# Substitutions in a nanobody modelled against a BamE domain protein

The target was the outer membrane protein assembly factor BamE domain-containing protein from *Marinobacterium*.

Target sequence: MFKIATALTASVMGLFIAGCATTTSRFVTPDEVSDYLVTKTPAQMQSTLGSPRTVEHTGPNTSVWTYHSDMIQDKKATQGKCEMIITFEGDKAVKALVNATEYSPFAAPLATCNLMLNGL

Starting nanobody binder, numbered sequentially along the chain: EVQLVESGGGLVQAGGSLRLSCAASGFTYPIYSTTWYRQAPGKEREWVAAIKGDGETAYADSVKGRFTISRDNSKNTVYLQMNSLKPEDTAVYYCNVLLEIGEDLFGSYWGQGTQVTVSS

The predicted pose of the binder on its target:
């Protein structure tokens, strides 16, 4: 069992990822997710999240990858929708756009995005 | 161990009433919110009604005026009173509980679901 720690400061919080149907709030804003995604290579994304929903080649060294929460197999575990659009130039992510909607007004922040990002 | 027990589902004629219960146990963290969701065959899961720890409630437009969410703190149980039921209310109803396990940190827990069937 391990804890997920999130912090660039001395106030790092560790998280237990318990088994089925448990979701924790690793990120609380779309910008935090975007900043995290641009640290990842295409290989890292694919090894953790699998193949993207779509890949658009917009230049000889440029690709746009889209991940969407409709790819999640256990629909019972989702509390909303999350779309992540990452632009790669070669092996470098140069831009990430995150669109998140939670179904309930009292849902945890970015619950669905955090679920998608588990393990990345 | 956190446990959620949903009950109260069943078969009812249009215009009838049912009361769903979501009994939560096995934790010491404060409840941030409890949300009822539903999912009909071939449809996306949607939220129905929610209540925060402070008692604030919210309802989806499709159920306003017909459904009432309430909580019995002595039993850690949230109720969904469903009146004036329509065939389109037919679905599996799920209870989701968010526990506040730290600052901006939530644990999300789901029940197994209870079937509600509304016949004409």
């Amino acid at each position: 069992m391990f804890k997920i720690a999130t912090a660039l400061t001395a106030s790092v919080m560790g998280l237990f990822i318990a088994g089925c149907a448990t979701t924790t709030s690793r990120f609380v804003t779309p910008d935090e997710v975007s900043d995290y995604l641009v640290t990842k290579t295409p290989a890292q994304m694919q090894s953790t999240l699998g193949s993207p929903r779509t890949v658009e080649h917009t230049g000889p060294n440029t690709s746009v990858w889209t991940y969407h929460s409709d790819m999640i197999q256990d629909k019972k575990a989702t509390q909303g929708k999350c779309e992540m659009i990452i632009t790669f130039e070669g092996d470098k992510a140069v831009k990430a756009l995150v669109n998140a909607t939670e179904y309930s007004p009292f849902a945890a922040p970015l619950a669905t995005c955090n679920l998608m990002l588990n393990g990345l | 161990e956190v446990q959620l027990v949903e009950s109260g589902g069943g078969l009812v004629q249009a215009g009838g009433s049912l009361r769903l219960s979501c009994a939560a146990s096995g934790f010491t963290y404060p409840i941030y919110s409890t949300t009822w969701y539903r999912q009909a065959p071939g449809k996306e899961r949607e939220w129905v009604a929610a209540i925060k720890g402070d008692g604030e409630t919210a309802y989806a437009d499709s159920v306003k005026g017909r459904f009432t969410i309430s909580r019995d703190n002595s039993k850690n149980t949230v109720y969904l009173q469903m009146n004036s039921l329509k065939p389109e209310d037919t679905a599996v109803y799920y209870c989701n509980v968010l526990l506040e396990i730290g600052e901006d940190l939530f644990g999300s827990y789901w029940g197994q679901g209870t079937q509600v069937t509304v016949s004409s």

All structures and binding outcomes below were computed, and none was checked by experiment.

## Design 1

The binder substitutions Y29→F/D104→F were predicted to diminish binding relative to the starting sequence, which remained the reference (the best design so far). Y29 in CDR1 had made no lasting contact, while the backbone of D104 in CDR3 had hydrogen-bonded to target S25. The variant could not be placed reliably, and neither substitution could be blamed individually.

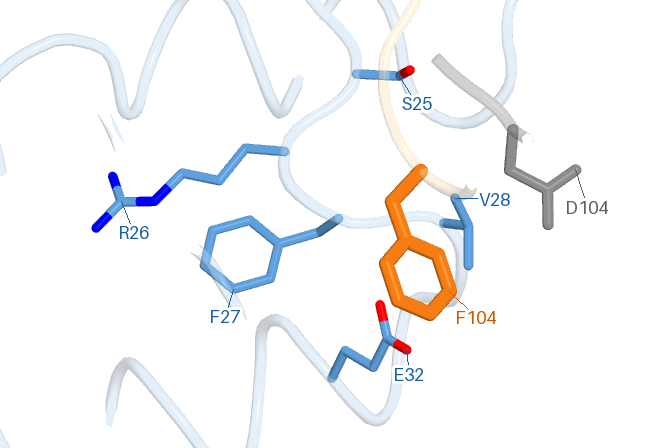
D104→F overlaid on the earlier pose near target S25 and R26, with the old side chain gray, the new one orange and target residues blue. Throughout, dashed lines are the polar contacts of just the one model drawn; some don't hold up in repeat predictions, and the text doesn't count them.

## Design 2

With S33→H/D104→L, predicted affinity decreased. S33 in CDR1 had hydrogen-bonded to the backbone of target F106, and no dependable binding mode remained. Both designs so far had replaced an aspartate with a hydrophobic residue at position 104, a possible common cause, although neither tested it alone.

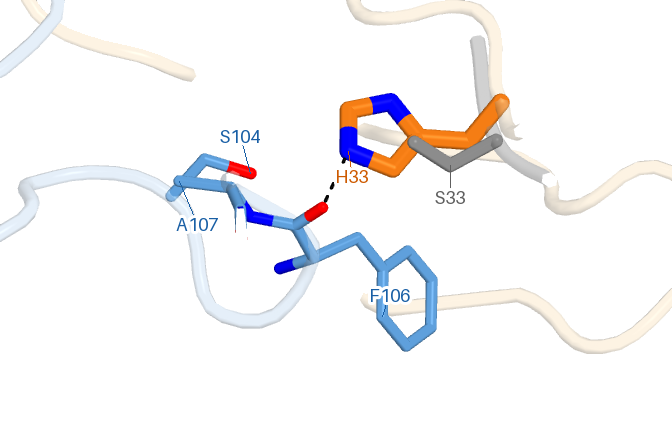
S33→H beside target S104, F106 and A107.

## Design 3

A50→Q/E56→D/F106→W was predicted to be harmful. A50 and E56 in CDR2 had rested against target F106. The binder's own F106, in CDR3, had packed against target A108 and P109 and bonded to S25 through its backbone. The complex became uncertain, perhaps because glutamine or tryptophan crowded these contacts.

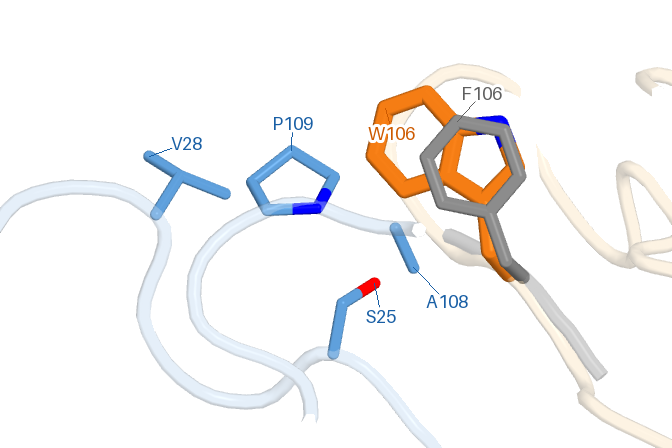
Binder F106→W overlaid on the earlier pose near target S25, A108 and P109.

## Design 4

Predicted affinity increased with N96→D/L98→W in CDR3, and this design became the reference. N96 had only grazed target Q79, whereas D96 hydrogen-bonded to it. L98 had touched target A107 and A108; tryptophan also reached T23, Q79 and A111 and hydrogen-bonded to Q79. Its broad ring plausibly covered surface that leucine could not, although the two substitutions were not separated. Elsewhere, binder T35 gained a hydrogen bond to target S104, while binder S33 and L105 gained packing against target F106 and T24, respectively.

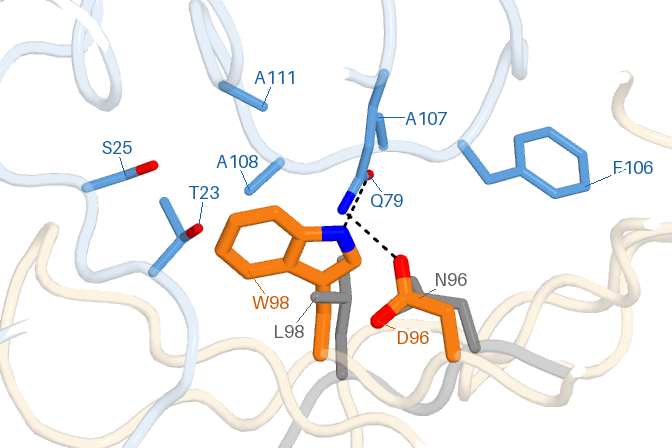
L98→W and N96→D near target T23, Q79, A108 and A111.

## Design 5

T57→R in CDR2 was predicted to be harmless but brought no gain, and was not kept. Threonine and arginine both only brushed target F106, suggesting that this peripheral position had room for a long, charged side chain.

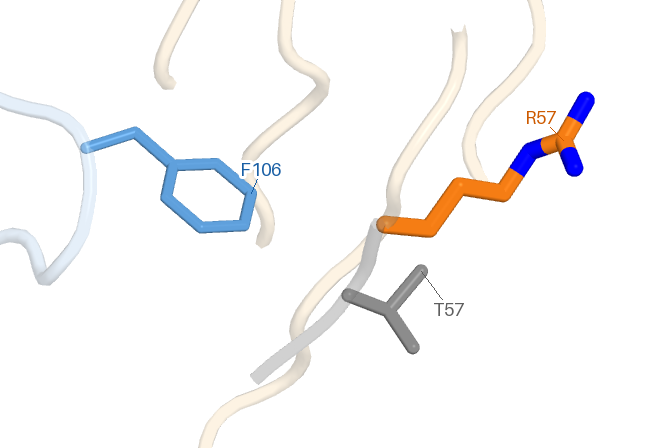
T57→R near target F106.

## Design 6

Y32→D/T57→R/L105→M was predicted to diminish binding. Y32 in CDR1 had lain against target A108, and L105 in CDR3 against target T24 and R26; the variant had no trustworthy placement. Since R57 alone had been tolerated, suspicion fell on the other two substitutions or on the combination.

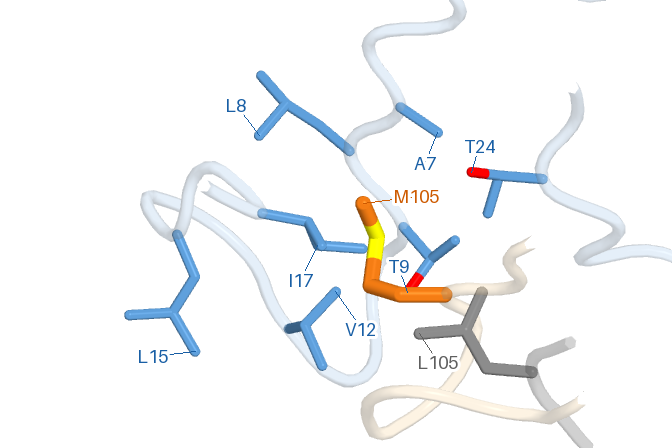
L105→M overlaid on the earlier pose near target L15, I17 and T24.

## Design 7

Predicted affinity decreased sharply with Y32→D/S33→V, and the model found no convincing arrangement. The pair removed both the ring that had touched target A108 and the hydroxyl that had bonded to the backbone of target F106, which may have left the reference pose poorly anchored.

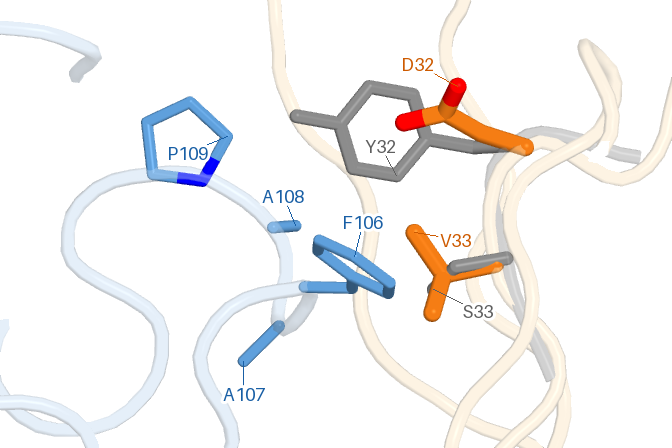
S33→V and Y32→D overlaid on the earlier pose near target F106 and A108.

## Design 8

Y32→D/S33→V/D96→N was predicted to boost binding greatly, and gave the new reference. D32 made no persistent contact, V33 packed against target F106 without serine's hydrogen bond, and the restored N96 only skimmed target Q79.

The binder also shifted. Its A58, W98 and D104 gained packing against target P105, L115 and R26, respectively, while T35 lost its bond to target S104 and W47 left target Y103. Only position 96 distinguished this design from the previous one, so asparagine was decisive in the presence of D32 and V33. The extra negative charge of D96 may have disfavored the new arrangement, but the contacts did not establish why.

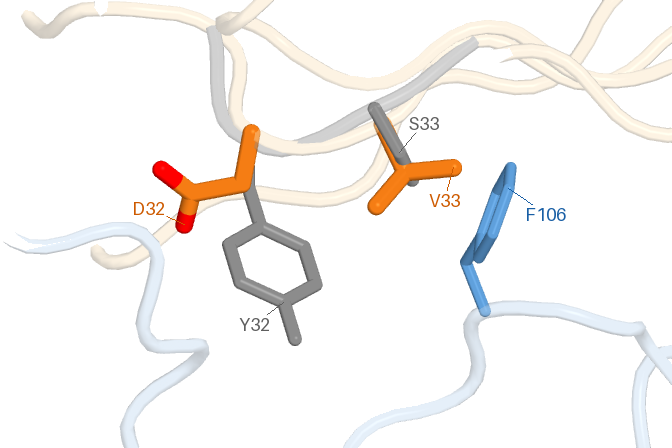
S33→V and Y32→D near target F106, with the old binder overlaid on the new pose.

## Design 9

I51→L in CDR2 was predicted to be harmful. Both residues hardly met target F106, yet the pose moved. Binder W98 gained a hydrogen bond to the backbone of target T24, but binder F106 lost target N114 and framework W110 lost target T78. The effect was probably indirect, with isoleucine's shape helping to support CDR2.

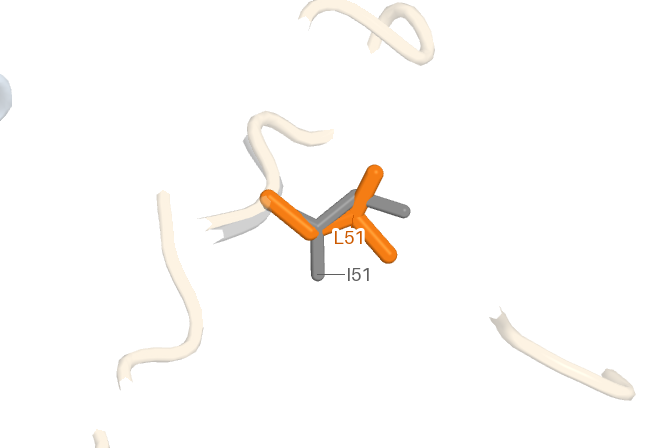
I51→L with the old binder overlaid on the new pose and no target residue close enough to draw.

## Design 10

G53→H/L105→F brought a steep decrease in predicted affinity. G53 in CDR2 had been at the fringe of target I17, and L105 now rested on target N118 in the reference. The variant's position was unresolved; either new ring could have been too bulky.

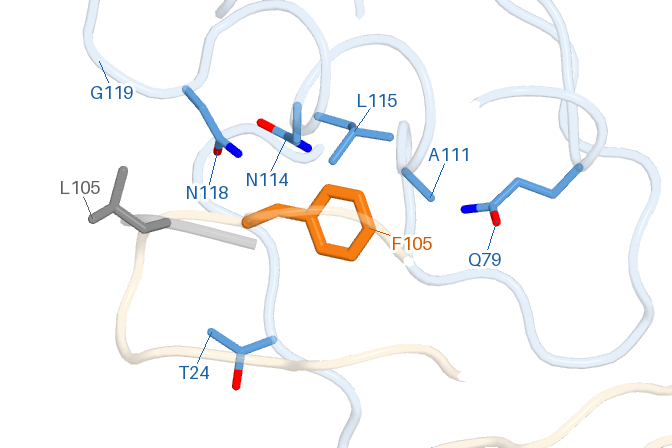
L105→F overlaid on the earlier pose near target N114, L115 and N118.

## Design 11

Binder F106→H was predicted to diminish binding severely. In the reference, phenylalanine bridged the target loop at T24, S25 and R26 and the helix at N114, with a backbone hydrogen bond to N118. Histidine kept that bond and the packing on S25 and N114, but lost T24 and R26. The smaller, more polar ring apparently filled this site less well.

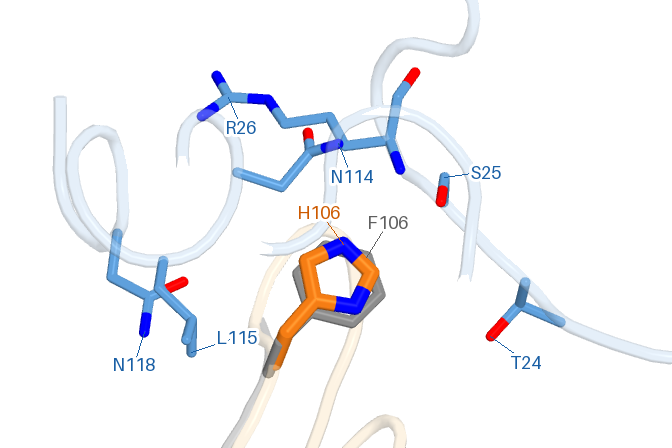
Binder F106→H among target T24, S25, R26 and N114.

## Design 12

W98→L/G107→L/S108→T in CDR3 was predicted to be very harmful, and yielded no reliable complex. W98 had covered target Q79, A108, A111 and L115. G107 had scarcely reached L115, while S108 had packed against it and hydrogen-bonded to Q79. Losing the large ring was one plausible cause, and crowding at binder positions 107 and 108 another.

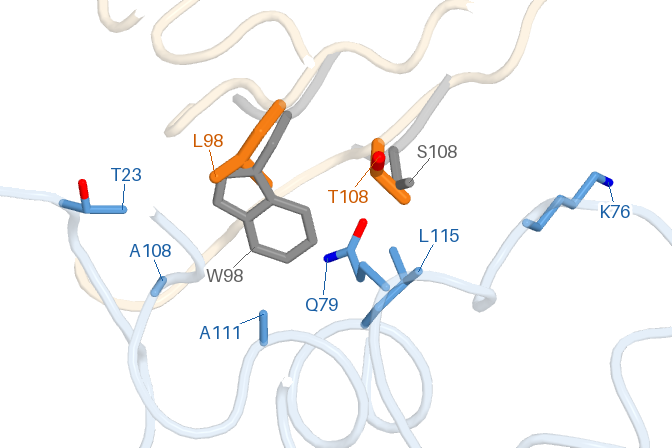
W98→L and S108→T overlaid on the earlier pose near target Q79, A111 and L115.

## Design 13

Predicted affinity decreased markedly with A58→L in CDR2. Alanine had fitted against target P105 and F106, and with leucine the binder could not be positioned with confidence. Those two target rings probably left space for little more than a methyl group.

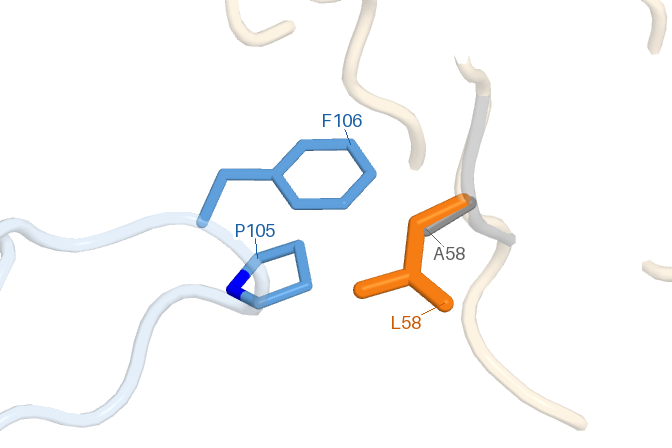
A58→L overlaid on the earlier pose beside target P105 and F106.

## Design 14

G107→P was predicted to diminish binding drastically, leaving no credible pose. Glycine had made only marginal contact with target L115, so its value probably lay in a compact, flexible backbone that let the neighboring binder F106 and S108 reach the target.

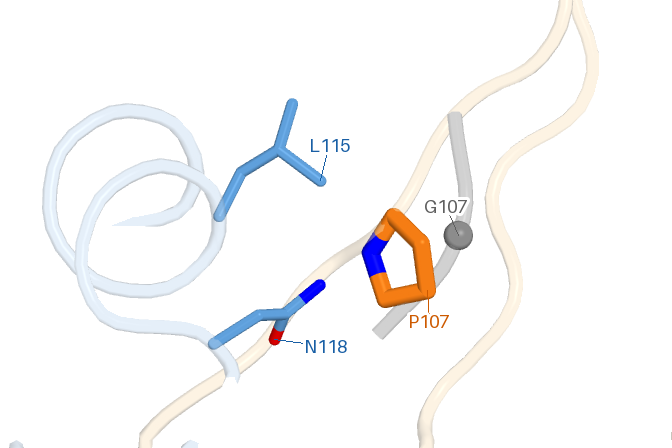
G107→P overlaid on the earlier pose near target L115 and N118.

## Design 15

L105→M was predicted to be helpful and was carried into the reference. Both side chains packed against target N118, so the contacts did not explain the gain. Unbranched, flexible methionine may simply have fitted better. Its earlier appearance, in design 6, had involved other substitutions and a different reference pose.

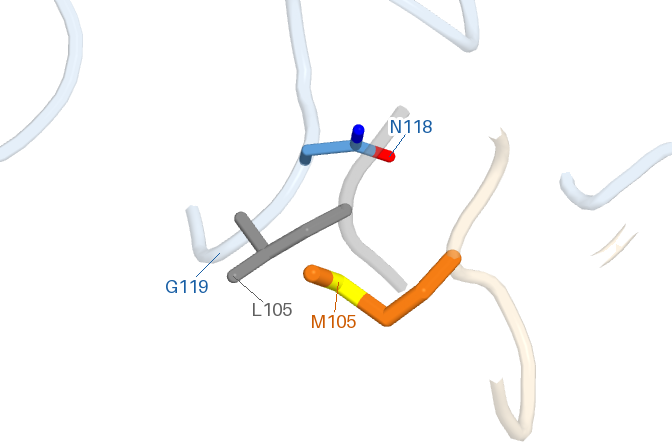
L105→M beside target N118 and G119.

## Design 16

Binder F106→Y left predicted affinity essentially unchanged and was not retained. Tyrosine kept the packing on target R26 and N114 and the backbone bond to N118. It gave up T24 and S25 but hydrogen-bonded to the backbone of R26, an exchange that seemed to balance out.

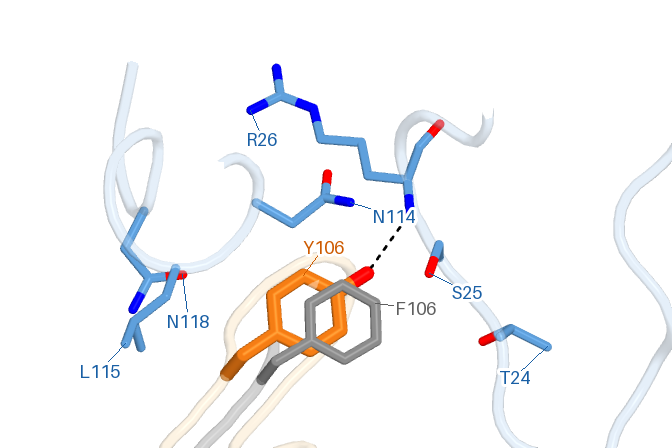
Binder F106→Y among target T24, R26, N114 and N118.

## Design 17

With G107→R, predicted affinity decreased substantially. Glycine's faint contact with target L115 gave way to an ill-defined complex. Leucine (with other substitutions), proline and arginine had all been unfavorable here, which suggested a need for glycine's small size or backbone freedom.

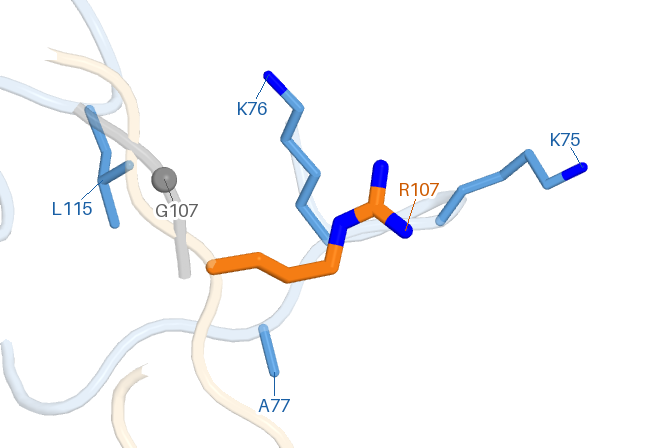
G107→R near target K75, K76 and L115.

## Design 18

P30→Q/I51→W was predicted to be strongly harmful. Position 30 in CDR1 held no stable contact before or after, and position 51 remained at the margin of target F106. As with I51→L, the pose shifted, binder W98 bonded to the backbone of target T24, and binder F106 lost target N114. Framework Y37 also lost target Q79, and E100 in CDR3 its hydrogen bond to T24. The resemblance implicated position 51 without clearing Q30.

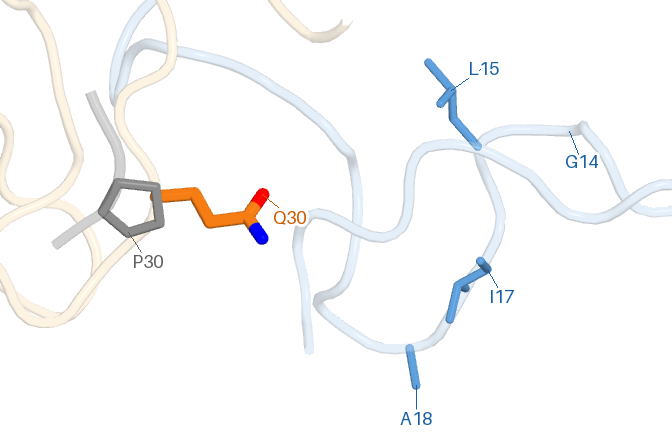
P30→Q near target L15, I17 and A18.

## The final design and the target's preferences

Design 15 was the best overall, carrying Y32→D/S33→V/L98→W/L105→M. Its predicted affinity was far higher than at the start, although the modelled interface was only moderately certain.

Final sequence: EVQLVESGGGLVQAGGSLRLSCAASGFTYPIDVTTWYRQAPGKEREWVAAIKGDGETAYADSVKGRFTISRDNSKNTVYLQMNSLKPEDTAVYYCNVWLEIGEDMFGSYWGQGTQVTVSS

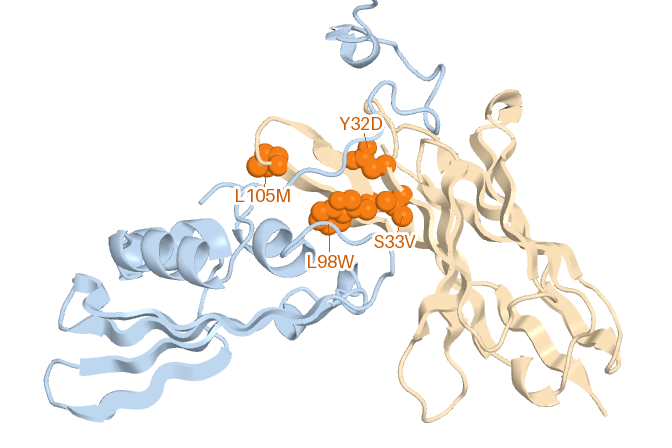
The final complex, with the target pale blue, the binder pale orange and side chains differing from the start as orange spheres.

The predictions favored a binder that gripped two regions. The target loop at P105 and F106 was held by binder V33, W47, A50, K52, E56 and A58, with a small side chain preferred at 58.

CDR3 spanned the target's T24–R26 loop and the helical A111, N114 and L115. Here the models favored phenylalanine or tyrosine at binder position 106, methionine over leucine at 105 against target N118, and probably tryptophan at 98. Binder E100 added a hydrogen bond to target T24, while D104, S108 and Y37 packed against target R26, L115 and Q79, respectively.

The predictions argued against histidine at binder position 106, bulk at 58, aspartate at 96 alongside D32 and V33, and replacement of G107 or I51, two residues that mattered despite having almost no contact with the target.